# Fitting a nanobody to the helices of MntR

The starting design is a 118-residue nanobody modelled against MntR, the manganese transport regulator from Ruminococcus. Nothing here has been made or tested in a lab: structures and binding effects alike are predictions.

Target sequence: MKLCAGQYKYLLTVYELSKTLKTVRSVDIANSLSVTRPSVSKMLKCMARLELIEPEYATSVIMTDLGKETAKNLSVNFNTINTFFTEILKLDEHSAHEQSILFLASFPETTVEKLSAITRNTIKKRHKKAHENNT

Starting binder: EVQLVESGGGLVQPGGSLRLSCAASGYDIILGKMGWYRQAPGKGREFVAAIKRVGRIKYADSVKGRFTISRDNSKNTVYLQMNSLRAEDTAVYYCAAESVFLRTLAYWGQGTQVTVSS

This is the structural model for those sequences.
């Protein structure tokens, strides 16, 4: 399922918050994203319509199995692509965060996978070099 | 889903050494930021050491030169070698990891006790 950048951003926010909070509420999402409550409500309605979250989201935001699986795959790709933007391209954290979501939404999974492989190899080489300098 | 398990704590005399381990599961330490924090009785939790994705390291001033953070990527494990231990190093030591997306310290271990006493 291909989503827009805004939908990916919200889905990942719910996914990551659910790992640390017993109950994810719209206020938690609004605080995490620094957005208004009406903006959160609009996006939650969209995500419920896409069957990524349960329809009773007013009291707590609960991901469906489809939502969890989609978010899990995105989370792995986000972490790798974010590393590319921060550690290889040297973008500031805010720009790298926003551009990682945009990249995931805009490019085919095969392109994401190839860039991820390059990124992991580059980081592995840098880590080995940093270890040698510190020992 | 994410679990951090500390080990290696114990009782040691002043001037002694201990090595703490933090085994991670569900979290790829190569791509993450991980660190050690400690909490003495009646005090807040304080930063000890951190290691970033490229191997960049930071230490608290109070432990610089005595403690060494490292990692073994094949075991997905982070270590804290503590040398020249002092009574003021007595604390529960916690391993922590950042949620990259949320940019917060989201994952914590249960802690391991280090006691420095003669």
């Amino acid at each position: 399922m291909k989503l827009c950048a805004g939908q990916y951003k919200y889905l990942l926010t719910v996914y990551e918050l659910s790992k640390t909070l017993k109950t994810v509420r719209s206020v938690d999402i609004a605080n995490s994203l620094s957005v208004t409550r009406p903006s959160v409500s609009k996006m939650l309605k969209c995500m419920a319509r896409l069957e990524l979250i349960e329809p009773e989201y007013a009291t707590s935001v609960i991901m469906t199995d489809l939502g969890k699986e989609t978010a899990k795959n995105l989370s792995v790709n986000f972490n790798t692509i974010n590393t590319f933007f921060t550690e290889i391209l040297k973008l500031d954290e805010h720009s790298a965060h926003e551009q990682s979501i945009l990249f995931l939404a805009s490019f085919p999974e095969t392109t994401v996978e190839k860039l991820s492989a390059i990124t992991r190899n580059t980081i592995k080489k840098r880590h080995k070099k940093a270890h040698e300098n510190n020992t | 889903e994410v679990q951090l398990v500390e080990s290696g704590g114990g009782l040691v005399q002043p001037g002694g050494s201990l090595r703490l381990s933090c085994a991670a599961s569900g979290y790829d330490i190569i791509l993450g930021k991980m660190g050690w924090y400690r909490q003495a009785p009646g005090k807040g939790r304080e930063f000890v050491a951190a290691i970033k994705r490229v191997g960049r390291i930071k230490y608290a001033d109070s432990v610089k030169g005595r403690f060494t953070i490292s990692r073994d990527n094949s075991k997905n494990t982070v270590y804290l070698q503590m040398n020249s231990l002092r009574a003021e190093d007595t604390a529960v030591y916690y391993c922590a990891a950042e949620s990259v997306f949320l940019r917060t310290l989201a994952y914590w271990g249960q802690g391991t006790q280090v006691t420095v006493s003669s």

Numbering runs sequentially along each chain, without an antibody scheme. In CDR1, the binder's Asp28 and Lys33 form salt bridges with the target's Arg120 and Glu93. In CDR2, Arg53 hydrogen-bonds to the target's Asn82 and Thr83, while Val54 rests against its Glu87 and Arg126. CDR3 places Phe101 among target residues including Leu12, Phe78 and His97, and hydrogen-bonds to the target's Glu16 through Ser99 and Tyr107.

Each trial mutates the incumbent, the best binder so far.

## CDR2 and the surface around Glu87

Trial 1, K52R+V54L, seems binding-neutral in the prediction. Neither lysine nor arginine at CDR2 position 52 holds a steady contact. The longer Leu54 adds the target's Ile123 to valine's partners, but the salt bridge to the target's Arg120 disappears, perhaps offsetting the gain. The starting design remains the incumbent.

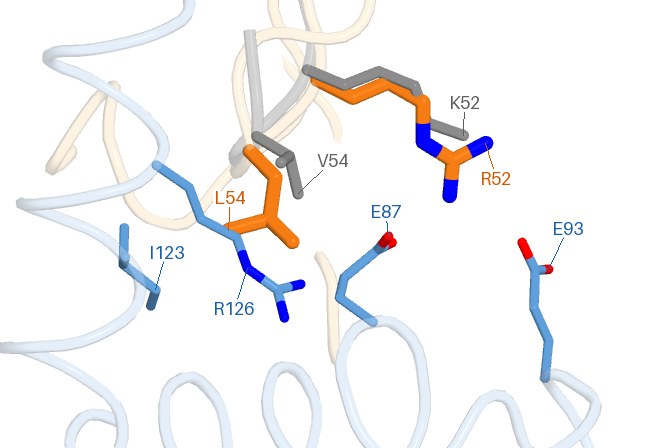
V54L and K52R near Glu87, Ile123 and Arg126, with old side chains gray, new ones orange and target residues blue. Each close-up shows one of several predicted models, with close polar atoms joined by dashes; the discussion ignores those that don't recur across predictions.

The short version for trial 2, V54H+Y107V: predicted binding is worse. His54 gains a hydrogen bond to the target's Glu87 but leaves Arg126. In CDR3, valine lacks tyrosine's reach and hydroxyl, losing the target's Glu16 and Lys19. Either change could be responsible, and neither is kept.

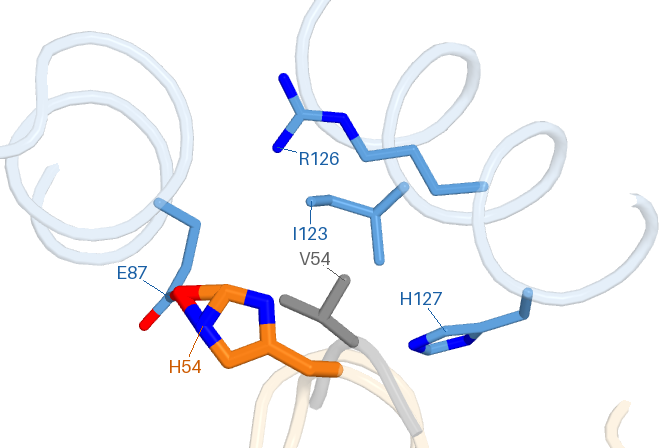
V54H beside the target's Glu87, Ile123 and Arg126.

In trial 3, K52R+R53Q+V54L is predicted to engage the target more strongly, and becomes the incumbent. Only R53Q separates it from trial 1, so glutamine makes the difference in this background. Gln53 gives up arginine's hydrogen bonds and packs against the target's Thr83 and Glu87, while Arg52 now forms a salt bridge with Glu87. A smaller, neutral neighbour may let Arg52 reach that carboxylate.

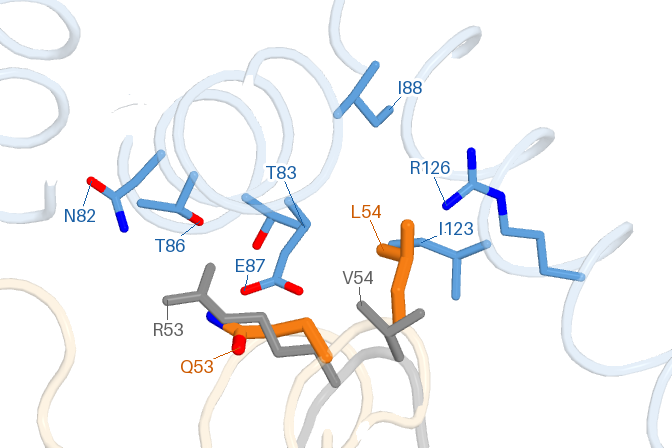
R53Q and V54L near the target's Thr83, Glu87, Ile123 and Arg126.

Introduced in trial 4, D28K+R52L+L54I severely compromises predicted affinity and is dropped. No reliable pose emerges, so only the old contacts offer clues. Lysine puts a positive charge where Asp28 pairs with the target's Arg120, leucine cannot replace Arg52's salt bridge, and isoleucine reshapes the packing at 54.

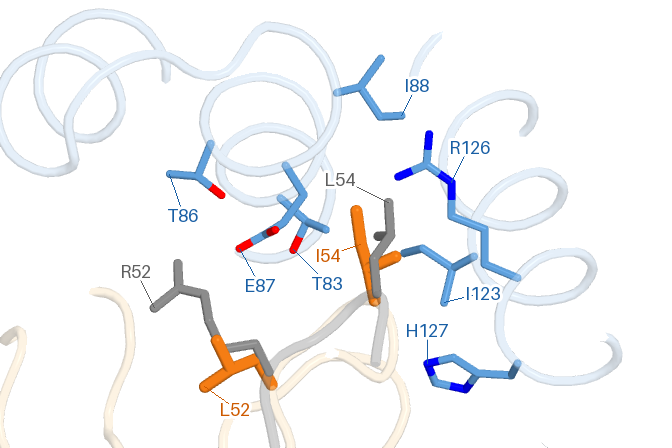
L54I and R52L with the target's Glu87, Ile123 and Arg126.

## The loops facing Arg120, Glu16 and Lys90

A quick pass on trial 5, I30L+Y107L: it seems to hurt predicted binding badly. CDR1's Ile30 packs against the target's Ile123, which Leu30 only grazes here. Leu107 still meets the target's Lys19 but cannot hydrogen-bond to Glu16. The Arg120 salt bridge also goes, and the incumbent stands.

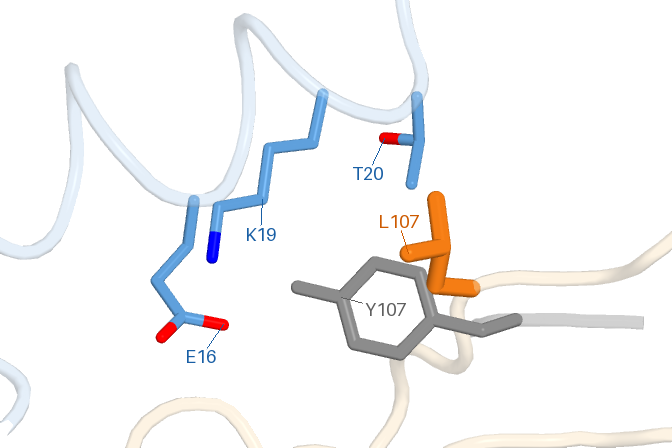
Y107L beside the target's Glu16, Lys19 and Thr20.

For trial 6, L31S+A106S, the computed verdict is worse binding. CDR1's Leu31 covers the target's Asn79 and Thr80, whereas the small, polar serine just brushes Thr83. CDR3 position 106 hardly meets the target either way, so lost packing at 31 is the likelier cause. Both mutations are discarded.

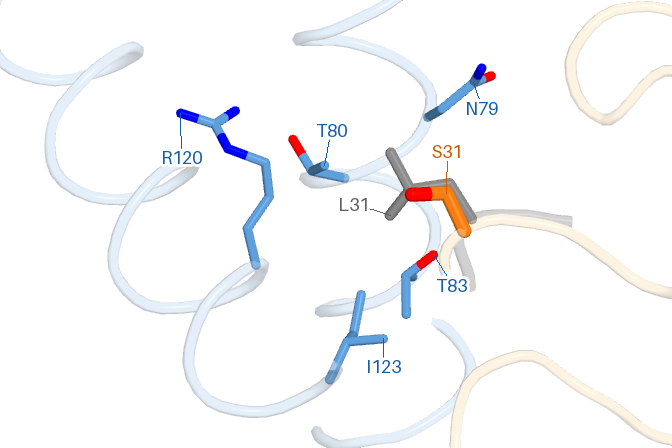
L31S near the target's Asn79, Thr80 and Thr83.

Trial 7's R56Y+L102I variant is expected to engage the target less strongly and is set aside. Tyrosine at CDR2 position 56 replaces a like-charge encounter with the target's Lys90 with a hydrogen bond, but surrenders a salt bridge to Glu87, possibly a poor trade. CDR3's Ile102 packs on the target's Glu16 as leucine does.

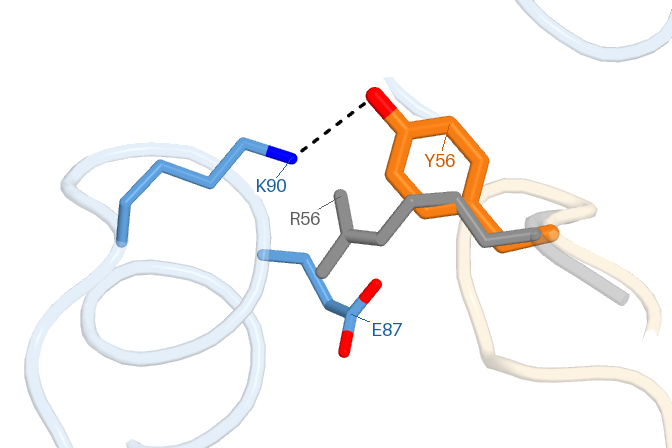
R56Y with the target's Glu87 and Lys90.

In trial 8, D28E+I30L improves predicted affinity, and both mutations carry forward. Glu28 preserves the salt bridge to the target's Arg120, and Leu30 packs against both Ile123 and His127. Glutamate's extra methylene may give the loop room to settle. Leucine evidently can work at 30, which shifts suspicion in trial 5 toward Y107L.

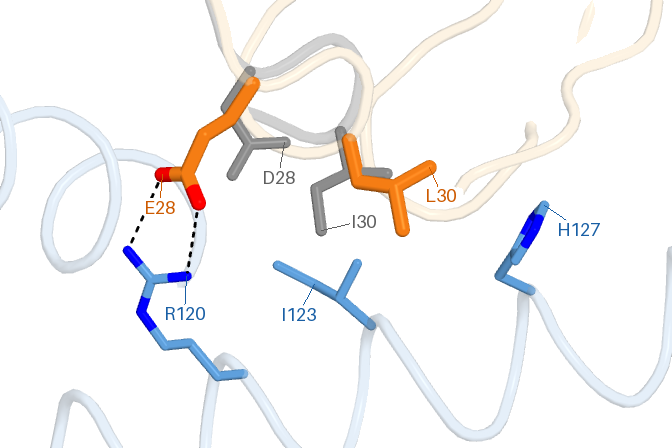
I30L and D28E near the target's Arg120, Ile123 and His127.

## The patch around Phe78 and Asn79

At a glance, trial 9, S99N+V100K+F101V, seems binding-neutral in the model. Within CDR3, Asn99 keeps the hydrogen bond to the target's Glu16, while Lys100 leaves Phe78 and hydrogen-bonds to Asn82. Val101 sheds the ring's contacts with the target's Lys9, Thr13 and Ile101 but retains Leu12, Glu16, Phe78 and a backbone bond to His97. The incumbent stays.

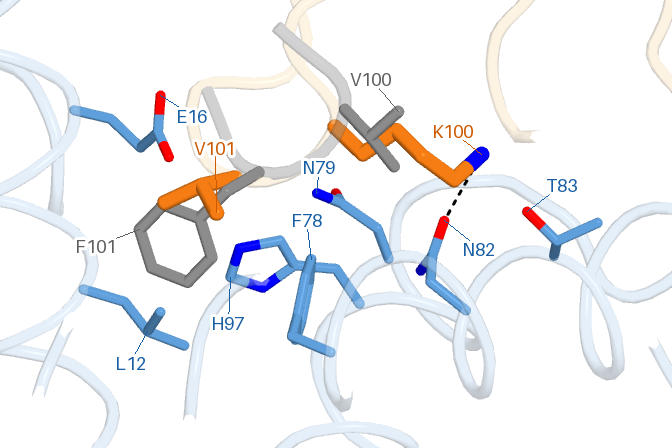
F101V and V100K near the target's Leu12, Phe78, Asn82 and His97.

In short, trial 10, G32H+F101V, is predicted to bind better, and it becomes the incumbent. CDR1's Gly32 has no steady contact, whereas histidine reaches the target's Asn79, and neighbouring Leu31 picks up Asn79 and Thr80. Val101 holds the same partners as in trial 9. The large ring appears dispensable, although neither mutation is tried alone.

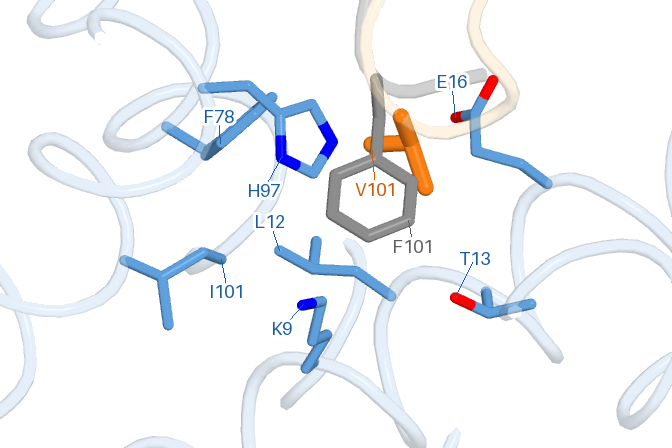
F101V among the target's Lys9, Leu12, Glu16, Phe78 and His97.

## The flanks at Ile123 and Glu16

Trial 11's L54F+L102Y variant is predicted to engage the target far less strongly and is rejected. Leu54 normally nestles among the target's Glu87, Thr122, Ile123 and Arg126, and Leu102 lies against its Glu16 and Leu17. Rigid rings may crowd either site, but without a trustworthy pose that remains a guess.

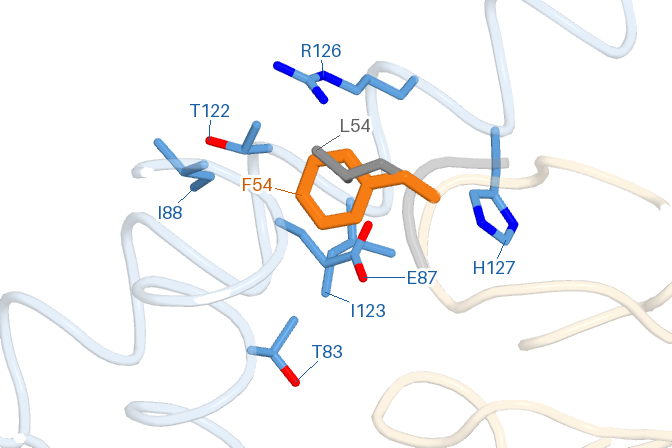
L54F with the target's Glu87, Thr122, Ile123 and Arg126.

Trial 12 introduces L30G+L102R, which compromises predicted affinity and is not kept. Glycine loses Leu30's packing against the target's Arg120 and Ile123. Arg102 maintains leucine's contacts and adds a hydrogen bond to the target's Thr20, so the missing side chain at 30 looks the likelier problem.

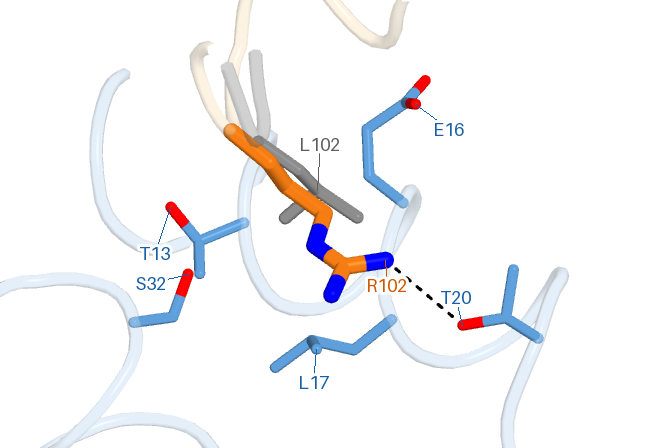
L102R near the target's Glu16, Leu17 and Thr20.

A quick look at trial 13, L54A+Y107K: it seems to hurt modelled binding. Ala54 makes a backbone hydrogen bond to the target's Glu87 but is too short for Thr122, Ile123 and Arg126. Lys107 loses the bond to the target's Glu16 and only skims Lys19, a like charge. The incumbent is unchanged.

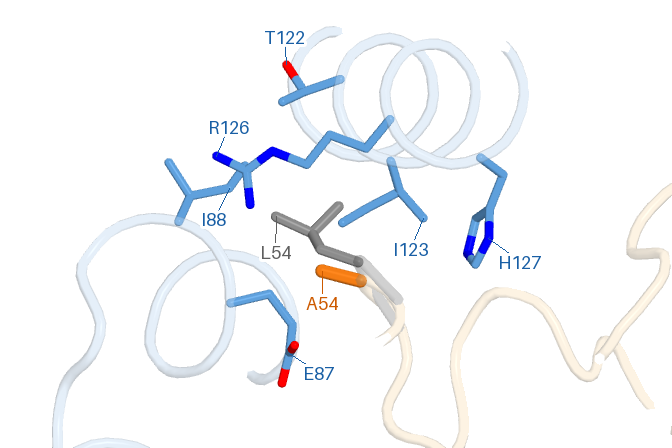
L54A beside the target's Glu87, Thr122, Ile123 and Arg126.

## The CDR1 and CDR3 edges

The summary for trial 14, E28W+V100L, is worse predicted binding, so neither mutation stays. Neutral tryptophan cannot form Glu28's salt bridge with the target's Arg120. Leu100 exchanges the target's Phe78 for Asn79 and loses a backbone bond to His97. The binder's Arg103 also releases the target's His97 and Glu98, suggesting that CDR3 shifts.

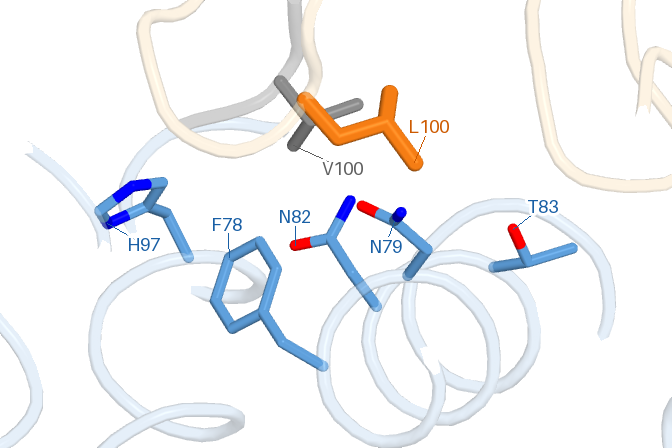
V100L near the target's Phe78, Asn79, Asn82 and His97.

Trial 15's L30G+Y107K variant is computed to engage the target less strongly and is dropped. Gly30 again leaves the target's Ile123 almost untouched, and Lys107 again misses Glu16. As in trial 13, the binder's Lys33 loses its salt bridge to the target's Glu93, hinting that changes at 107 are felt elsewhere.

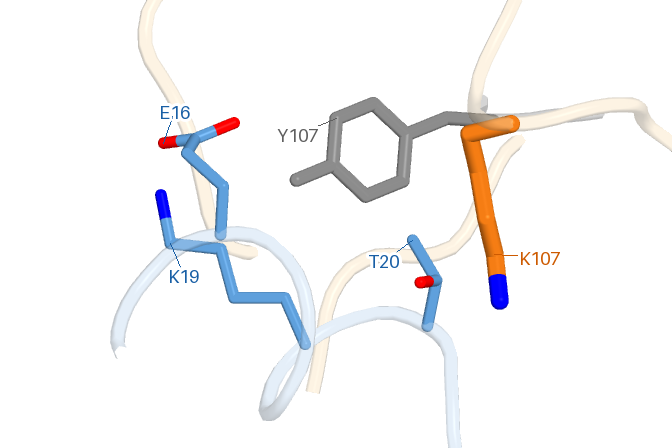
Y107K beside the target's Glu16, Lys19 and Thr20.

In trial 16, L30R+L31V sharply compromises predicted affinity, and the incumbent holds. Arg30 leaves the target's Ile123 and sits against Arg120, positive beside positive. The shorter Val31 keeps the target's Asn79 but loses Thr80 and Arg120. Both of CDR1's salt bridges vanish, plausibly through repulsion and thinner packing together.

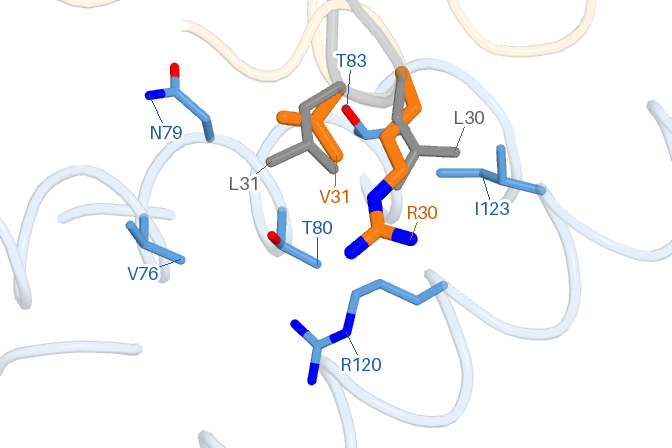
L31V and L30R near the target's Asn79, Thr80, Arg120 and Ile123.

## What MntR wants from a binder

The best design comes from trial 10 and carries D28E+I30L+G32H+K52R+R53Q+V54L+F101V. Its modelled interface is confident, and it is predicted to bind far better than the start.

Final binder: EVQLVESGGGLVQPGGSLRLSCAASGYEILLHKMGWYRQAPGKGREFVAAIRQLGRIKYADSVKGRFTISRDNSKNTVYLQMNSLRAEDTAVYYCAAESVVLRTLAYWGQGTQVTVSS

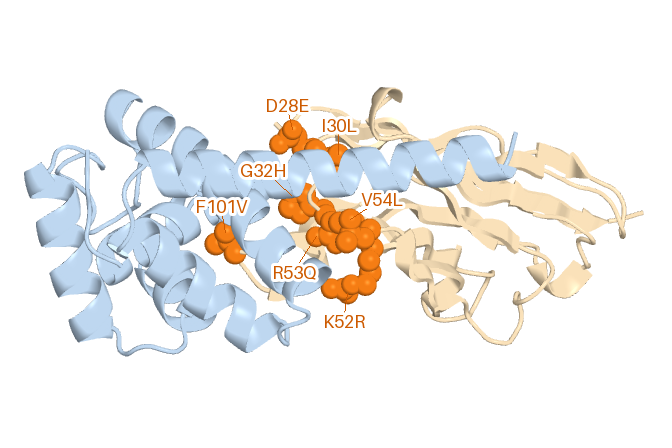
The whole final complex, with the target pale blue, the binder pale orange and side chains that differ from the start as orange spheres.

In CDR1, the predictions favor an acid at 28 facing the target's Arg120, leucines at 30 and 31 covering its Ile123, Asn79 and Thr80, and histidine at 32 reaching Asn79. Lys33 pairs with the target's Glu93. In CDR2, they favor Arg52 against the target's Glu87 and Glu93, a neutral Gln53 on its Thr83, and a medium aliphatic side chain, leucine, at 54.

In CDR3, compact valines at 100 and 101 suffice against the target's Phe78, with backbone bonds to its His97. Leu102 and the hydroxyls of Ser99 and Tyr107 surround the target's Glu16, while Arg103 pairs with its Glu98.

Because mutations come in combinations, the cautions are inferences. The predictions argue against positive charge near the target's Arg120, shrinking positions 30, 31 or 54, placing rings at both 54 and 102, and giving up the salt bridges to its Glu87. Every variant that replaces Tyr107 is also predicted to bind more weakly.